Changes to a minibinder against acylphosphatase

The target is acylphosphatase from Obtectomera: MMAVNKVNSVTADFEVFGKVQGVFFRKFTQKKALELGLKGWVMNTAQGTVIGQLQGPSTAVDDMKLWLQKVGSPKSKIEKAAFRNEGNIKCCAFRTFEIRK

The starting binder is: GEAERQAAIDKLAQEMSDLAEKKADEAIEAKRKLGDSEAVEAEHEKITKELEPEYRKAAEKYLDVLGPDKVEELIQEYLPLFRMFQASL

Predicted starting complex, target first:
């Protein structure tokens, strides 16, 4: 029975606004995501924001969302974090958490 | 002009960020291999000392556009960020 092996995972896309490029934000994001056991990716945009996707257990995704909203890298100044395309998933699409260029 | 100067700042910042990300991977691997031993702090300090001259080398081609004061300002902005990352490991 597959019900025993069902993973309660969620996905969320994010975009972070503020002084978030040139402050090592992507690397700290990757480190935090890996500490929480999350999969996904993060990258800088040409518009000066940081975007990515988070996938994993709902409690870990919630913790990561708070970190992206309130903490960030030490020299970052977060104006806001927006989350989109949130939902439940059966399995993660990613094997790790990568920095994309 | 001002656009040329801003473009040089942006390029140098990206180059320094790329260098730091490579050194961050080295710092992570050193922590994995050495654990909580005193040797990890020595290895992390060595990695930081290797990063600074790489920043200075990357900045050499921007000295004419930015001047030495702006180059030093940028290096002193980016090097402490790397130290903070190492301290978080």
């Amino acid at each position: 029975m597959m019900a025993v092996n069902k993973v309660n995972s969620v996905t969320a896309d994010f975009e972070v606004f503020g002084k978030v490029q040139g402050v090592f934000f992507r690397k700290f994001t990757q480190k935090k995501a890996l500490e929480l056991g999350l999969k996904g990716w993060v990258m800088n945009t040409a518009q000066g924001t940081v975007i990515g996707q988070l996938q994993g257990p709902s409690t870990a995704v919630d913790d990561m969302k708070l970190w992206l909203q309130k903490v960030g890298s030490p020299k970052s100044k977060i104006e806001k974090a927006a989350f989109r395309n949130e939902g439940n998933i059966k399995c993660c699409a990613f094997r790790t958490f990568e920095i994309r260029k | 002009g001002e656009a040329e100067r801003q473009a040089a700042i942006d390029k140098l910042a990206q180059e320094m960020s790329d260098l730091a990300e490579k050194k961050a991977d080295e710092a992570i691997e050193a922590k994995r291999k050495l654990g909580d031993s005193e040797a990890v702090e020595a290895e992390h300090e060595k990695i930081t000392k290797e990063l600074e001259p790489e920043y200075r080398k990357a900045a050499e081609k921007y000295l004419d556009v930015l001047g030495p004061d702006k180059v030093e300002e940028l290096i002193q902005e980016y090097l402490p960020l790397f130290r903070m990352f190492q301290a978080s490991l």

All structures and changes in binding described here are computed predictions, not laboratory observations.

Q: How does D18Q+A20I, in helix 1, compare with the starting binder?

A: It is a predicted loss. Originally D18 forms a salt bridge with target K101 and A20 rests on target F24. The mutant cannot be placed reliably, and neither change can be blamed alone.

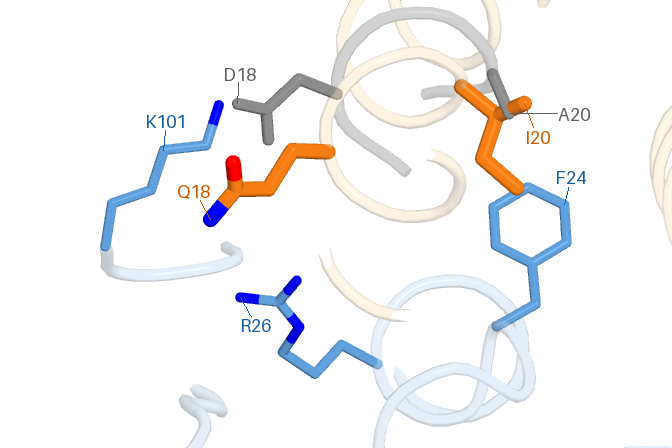
D18Q+A20I near target F24, R26 and K101, with old side chains gray, new ones orange and target residues blue. Only one of the repeated predictions is pictured each time, with dashes for its possible hydrogen bonds; only those that persist from model to model count as bonds in the text.

Q: What does E21D+L81N, in helices 1 and 3, do?

A: It is predicted to destabilize the complex greatly. E21 pairs with target R26 and K101, while L81 lies against target V23 and K75. Shortening the acid and making the leucine site polar may weaken both patches, but the mutant's placement is uncertain.

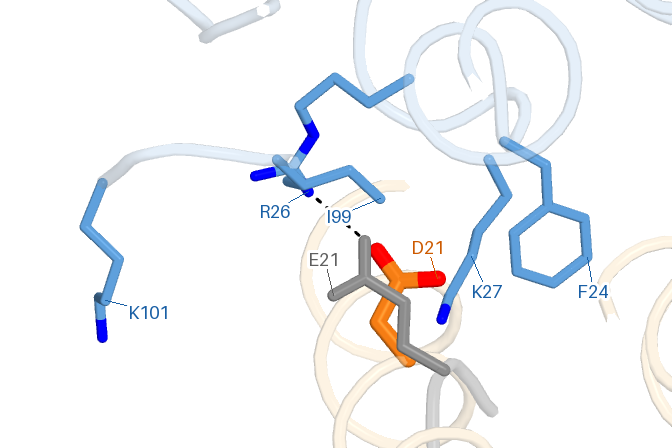
E21D with target F24, R26, K27, I99 and K101.

Q: And E21Y alone?

A: The predicted effect is strongly negative, with no dependable binding geometry. Tyrosine lacks the charge that probably suits target R26 and K101. The starting binder remains the running best.

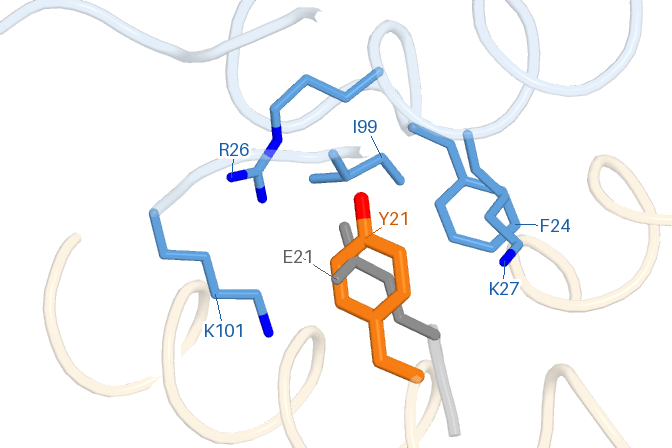
E21Y overlaid on the earlier pose, near target R26 and K101.

Q: What follows from S17D, in helix 1?

A: A large predicted gain makes this the running best. S17 has no consistent contact, whereas D17 hydrogen-bonds to the backbone of target G22, V23 and F24. A carboxylate accepts hydrogen bonds well, so this loop's backbone NH groups probably cradle it. Binder S88 also gains a hydrogen bond to target K31.

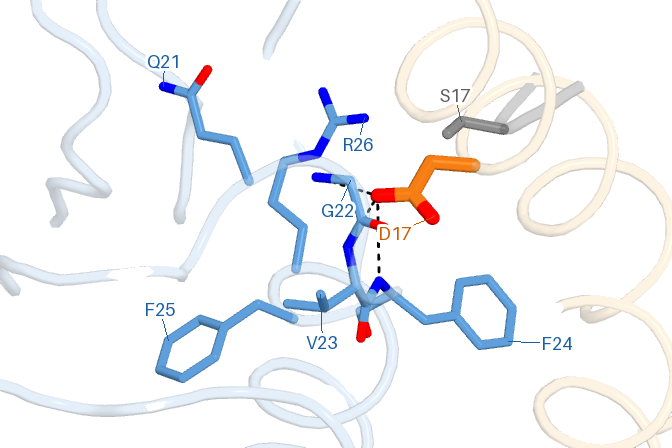
S17D beside target residues Q21 through R26.

Q: With D17 in place, how does A20I fare?

A: It is predicted to bind much worse. Both side chains touch target F24, and binder A24 now does too, so the contacts leave this unexplained. Branched isoleucine may be too bulky here.

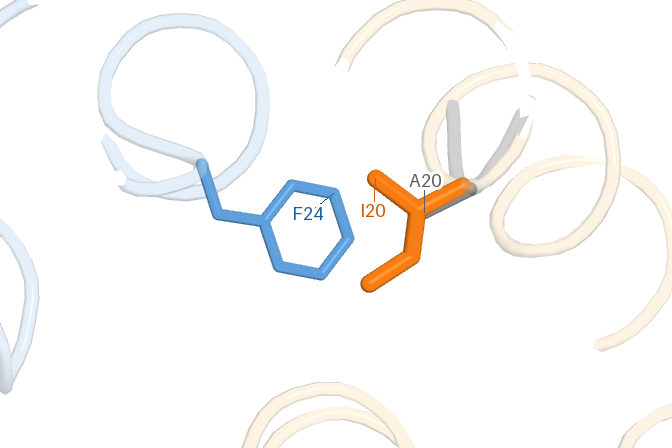
A20I beside target F24.

Q: What about E21D by itself?

A: It is computed to be highly unfavorable. E21 lies against target F24, K27 and I99 and forms salt bridges with R26 and K101. D21 pairs with target K27 and K101 but loses R26 and the packing, suggesting that reach matters as well as charge.

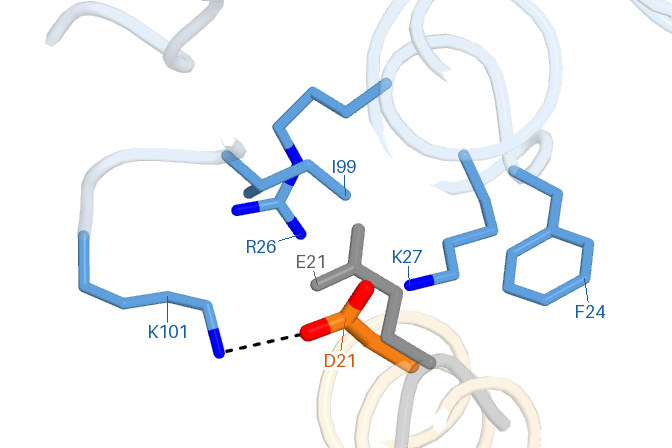
E21D among target F24, R26, K27, I99 and K101.

Q: What is the effect of Q14N+Y78W, in helices 1 and 3?

A: Predicted binding is about unchanged, and the running best stays. Position 14 switches its hydrogen bond from target Q21 to the G22 backbone. Position 78 still touches target G22 but loses its hydrogen bond there, so the changes may offset each other.

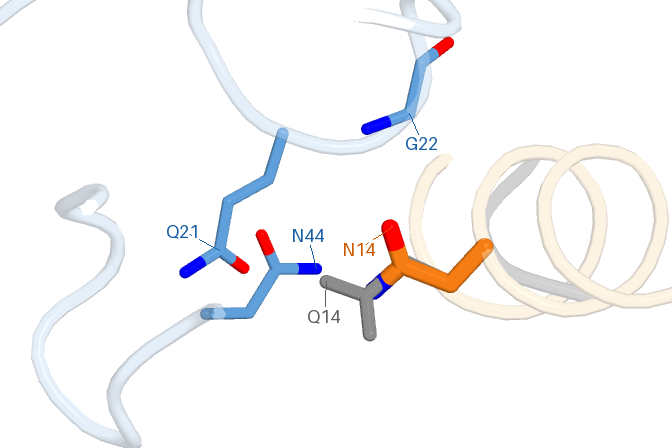
Q14N with target Q21, G22 and N44.

Q: How does L81A, in helix 3, perform?

A: The predicted loss is large. Leucine nestles against target V23, F24, P74 and K75, whereas alanine only grazes F24, F28 and K75, probably leaving a gap in the nonpolar packing.

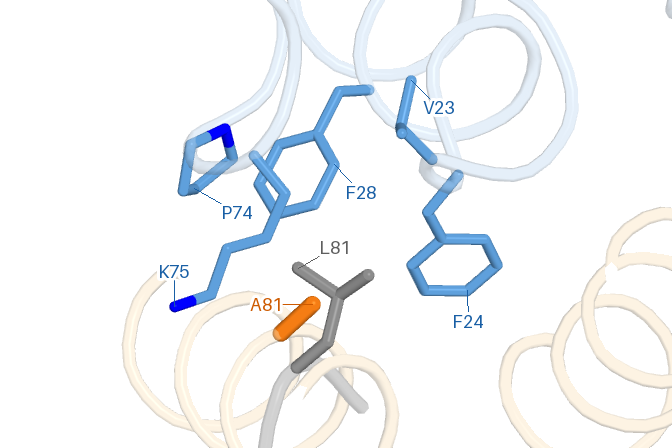
L81A with target V23, F24, F28, P74 and K75.

Q: What happens with A13E+Y78W, in helices 1 and 3?

A: The mutant is predicted to stabilize the complex and becomes the running best. A13 touches target G22, while E13 forms salt bridges with target K19 and K75. W78 gives up tyrosine's hydrogen bond to target G22 but extends its packing to V23, F24 and K75. Binder E77 also pairs with target K75. Charge matching and the larger ring could each contribute.

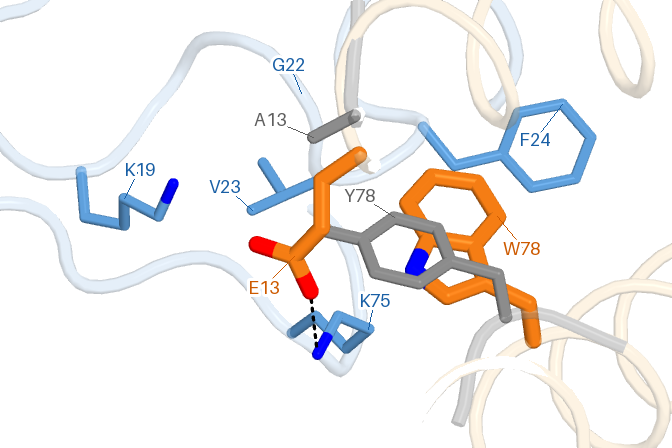
A13E+Y78W with target K19, G22, V23, F24 and K75.

Q: How does Q14N+A20G, in helix 1, compare?

A: The predicted effect is negative. N14 keeps glutamine's hydrogen bond to the target G22 backbone, but G20 retains little of alanine's contact with target F24, and binder W78 leaves target K75. Glycine may also loosen the helix, though its role is not isolated.

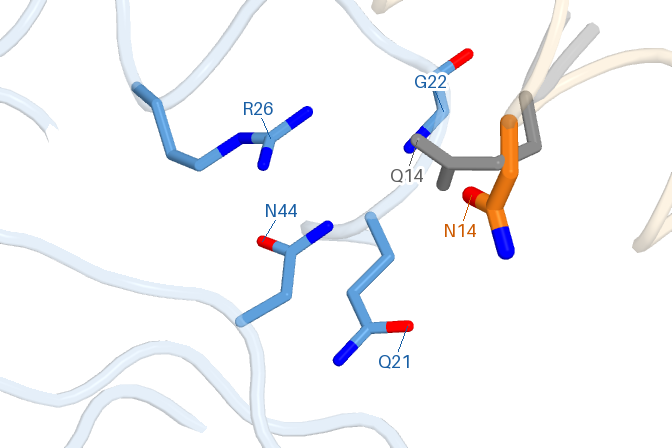
Q14N near target Q21, G22, R26 and N44.

Q: What does E13D+W78V+L81V+F85Q, across helices 1 and 3, do?

A: It is predicted to bind far worse, with no trustworthy placement. In the running best, E13 reaches target K19 and K75, while W78, L81 and F85 cover target F24 and its surroundings. Losing so much nonpolar surface is a plausible cause, but the changes cannot be separated.

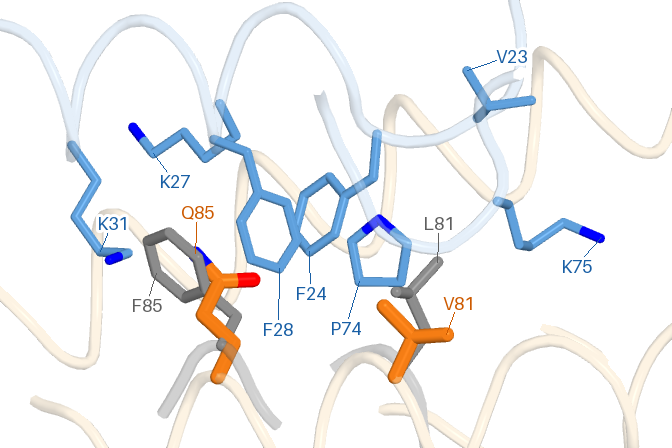
L81V+F85Q overlaid on the earlier pose, near target F24, F28, K31 and P74.

Q: What about P53A, in helix 2?

A: It is computed to be very unfavorable, although neither residue keeps contact with the target. Binder E13 loses its salt bridge to target K75, and binder Q14 and D17 lose hydrogen bonds to target G22 and V23, respectively. An indirect effect on the binder's shape is possible.

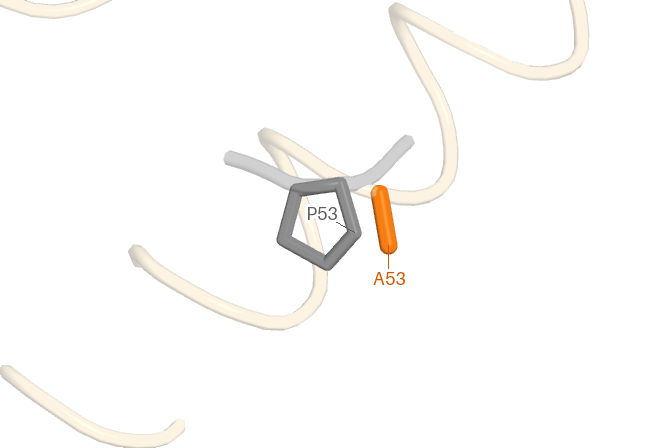
P53A, with no target residue close enough to draw.

Q: How does E77W, in helix 3, fare?

A: It brings a large predicted loss. A salt bridge with target K75 gives way to packing on that lysine. Binder W78 also loses contact with target K75, and binder L89 with target K31. The ring removes a matching charge and may disturb its neighbors.

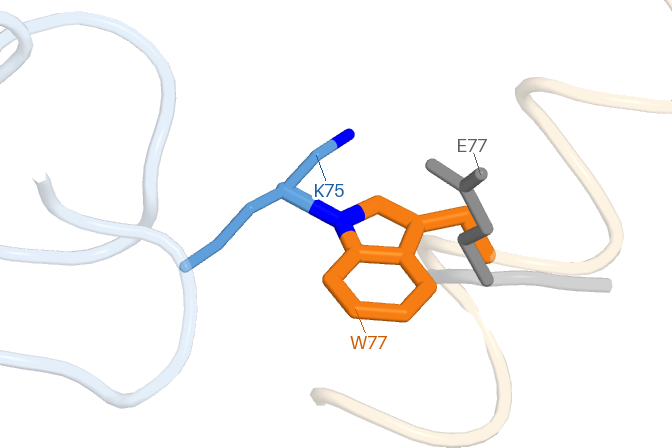
E77W beside target K75.

Q: What results from Q14N+A20G+D25Q+Y55L, in helices 1 and 2?

A: The predicted effect is positive, and this becomes the running best. N14 keeps the hydrogen bond to target G22 and also bonds to Q21, while G20 only brushes target F24. Q25 replaces a salt bridge to target K27 with a hydrogen bond. Neither Y55 nor L55 contacts the target consistently. Since Q14N+A20G alone is a predicted loss, D25Q, Y55L or both appear to tip the balance, though the contacts do not show how.

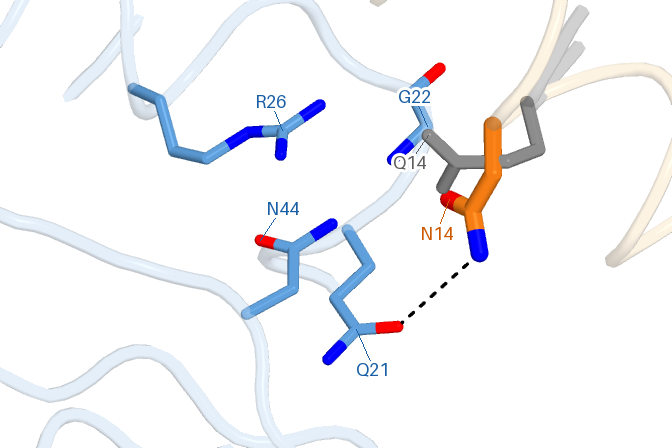
Q14N alongside target Q21, G22, R26 and N44.

Q: What is the effect of E21K+I28V+L81V+L89M, spanning helices 1 and 3 and the tail?

A: It is predicted to destabilize the complex severely, and the binder sits differently. K21 loses glutamate's salt bridges and puts positive charge near target K101, a likely source of repulsion. V81 shifts from target V23, P74 and K75 toward K27 and F28, keeping F24. V28 loses a faint contact with target K27, and M89 lacks leucine's contact with target K31. No single change is isolated.

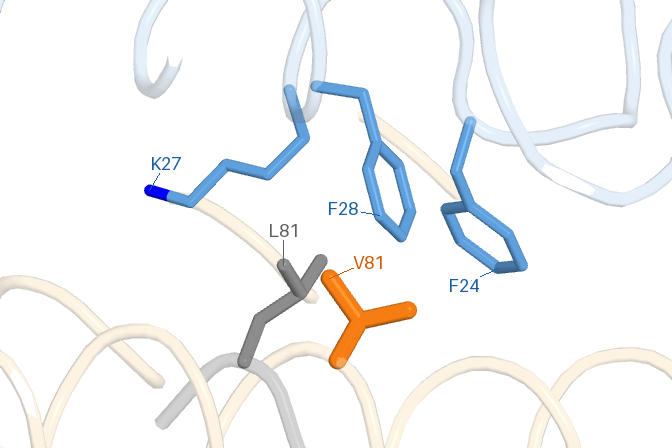
L81V with target F24, K27 and F28, the old binder overlaid on the new pose.

Q: How does I28Y+F85L, in helices 1 and 3, compare?

A: It is predicted to bind much worse. Y28 loses isoleucine's light touch on target K27. L85 keeps phenylalanine's contacts with target F24, K27 and F28 but misses K31. The aromatic ring may fill this surface better, although either change could be responsible.

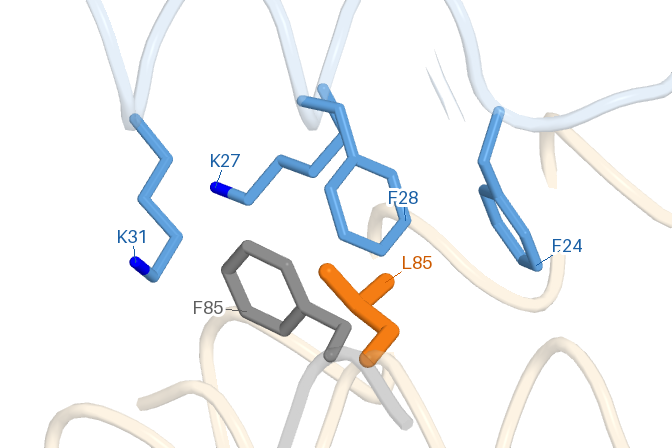
F85L with target F24, K27, F28 and K31.

The best design overall carries A13E+Q14N+S17D+A20G+D25Q+Y55L+Y78W and is predicted to bind far better than the start: GEAERQAAIDKLENEMDDLGEKKAQEAIEAKRKLGDSEAVEAEHEKITKELEPELRKAAEKYLDVLGPDKVEELIQEWLPLFRMFQASL

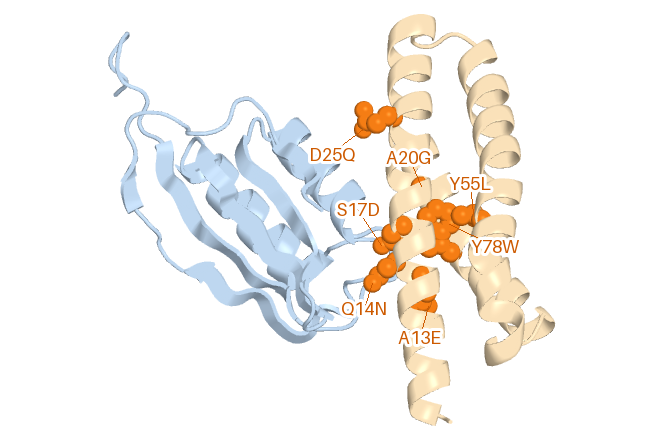
The final complex, with the target pale blue, the binder pale orange and side chains that differ from the start as orange spheres.

The predictions favor a binder with an acidic face on helix 1: aspartate at 17 for the backbone of target G22, V23 and F24, and glutamate at 21, long enough to reach target R26 and K101 while packing nearby. Binder E13 and D18 add salt bridges, though neither is tested alone. On helix 3, the predictions favor large nonpolar side chains around target F24, most clearly binder L81, accompanied by W78, F82 and F85.

They disfavor shortening E21 or removing its negative charge, shrinking L81, and placing isoleucine at binder position 20 or tryptophan at 77. They also favor keeping binder P53, even though it lies away from the interface.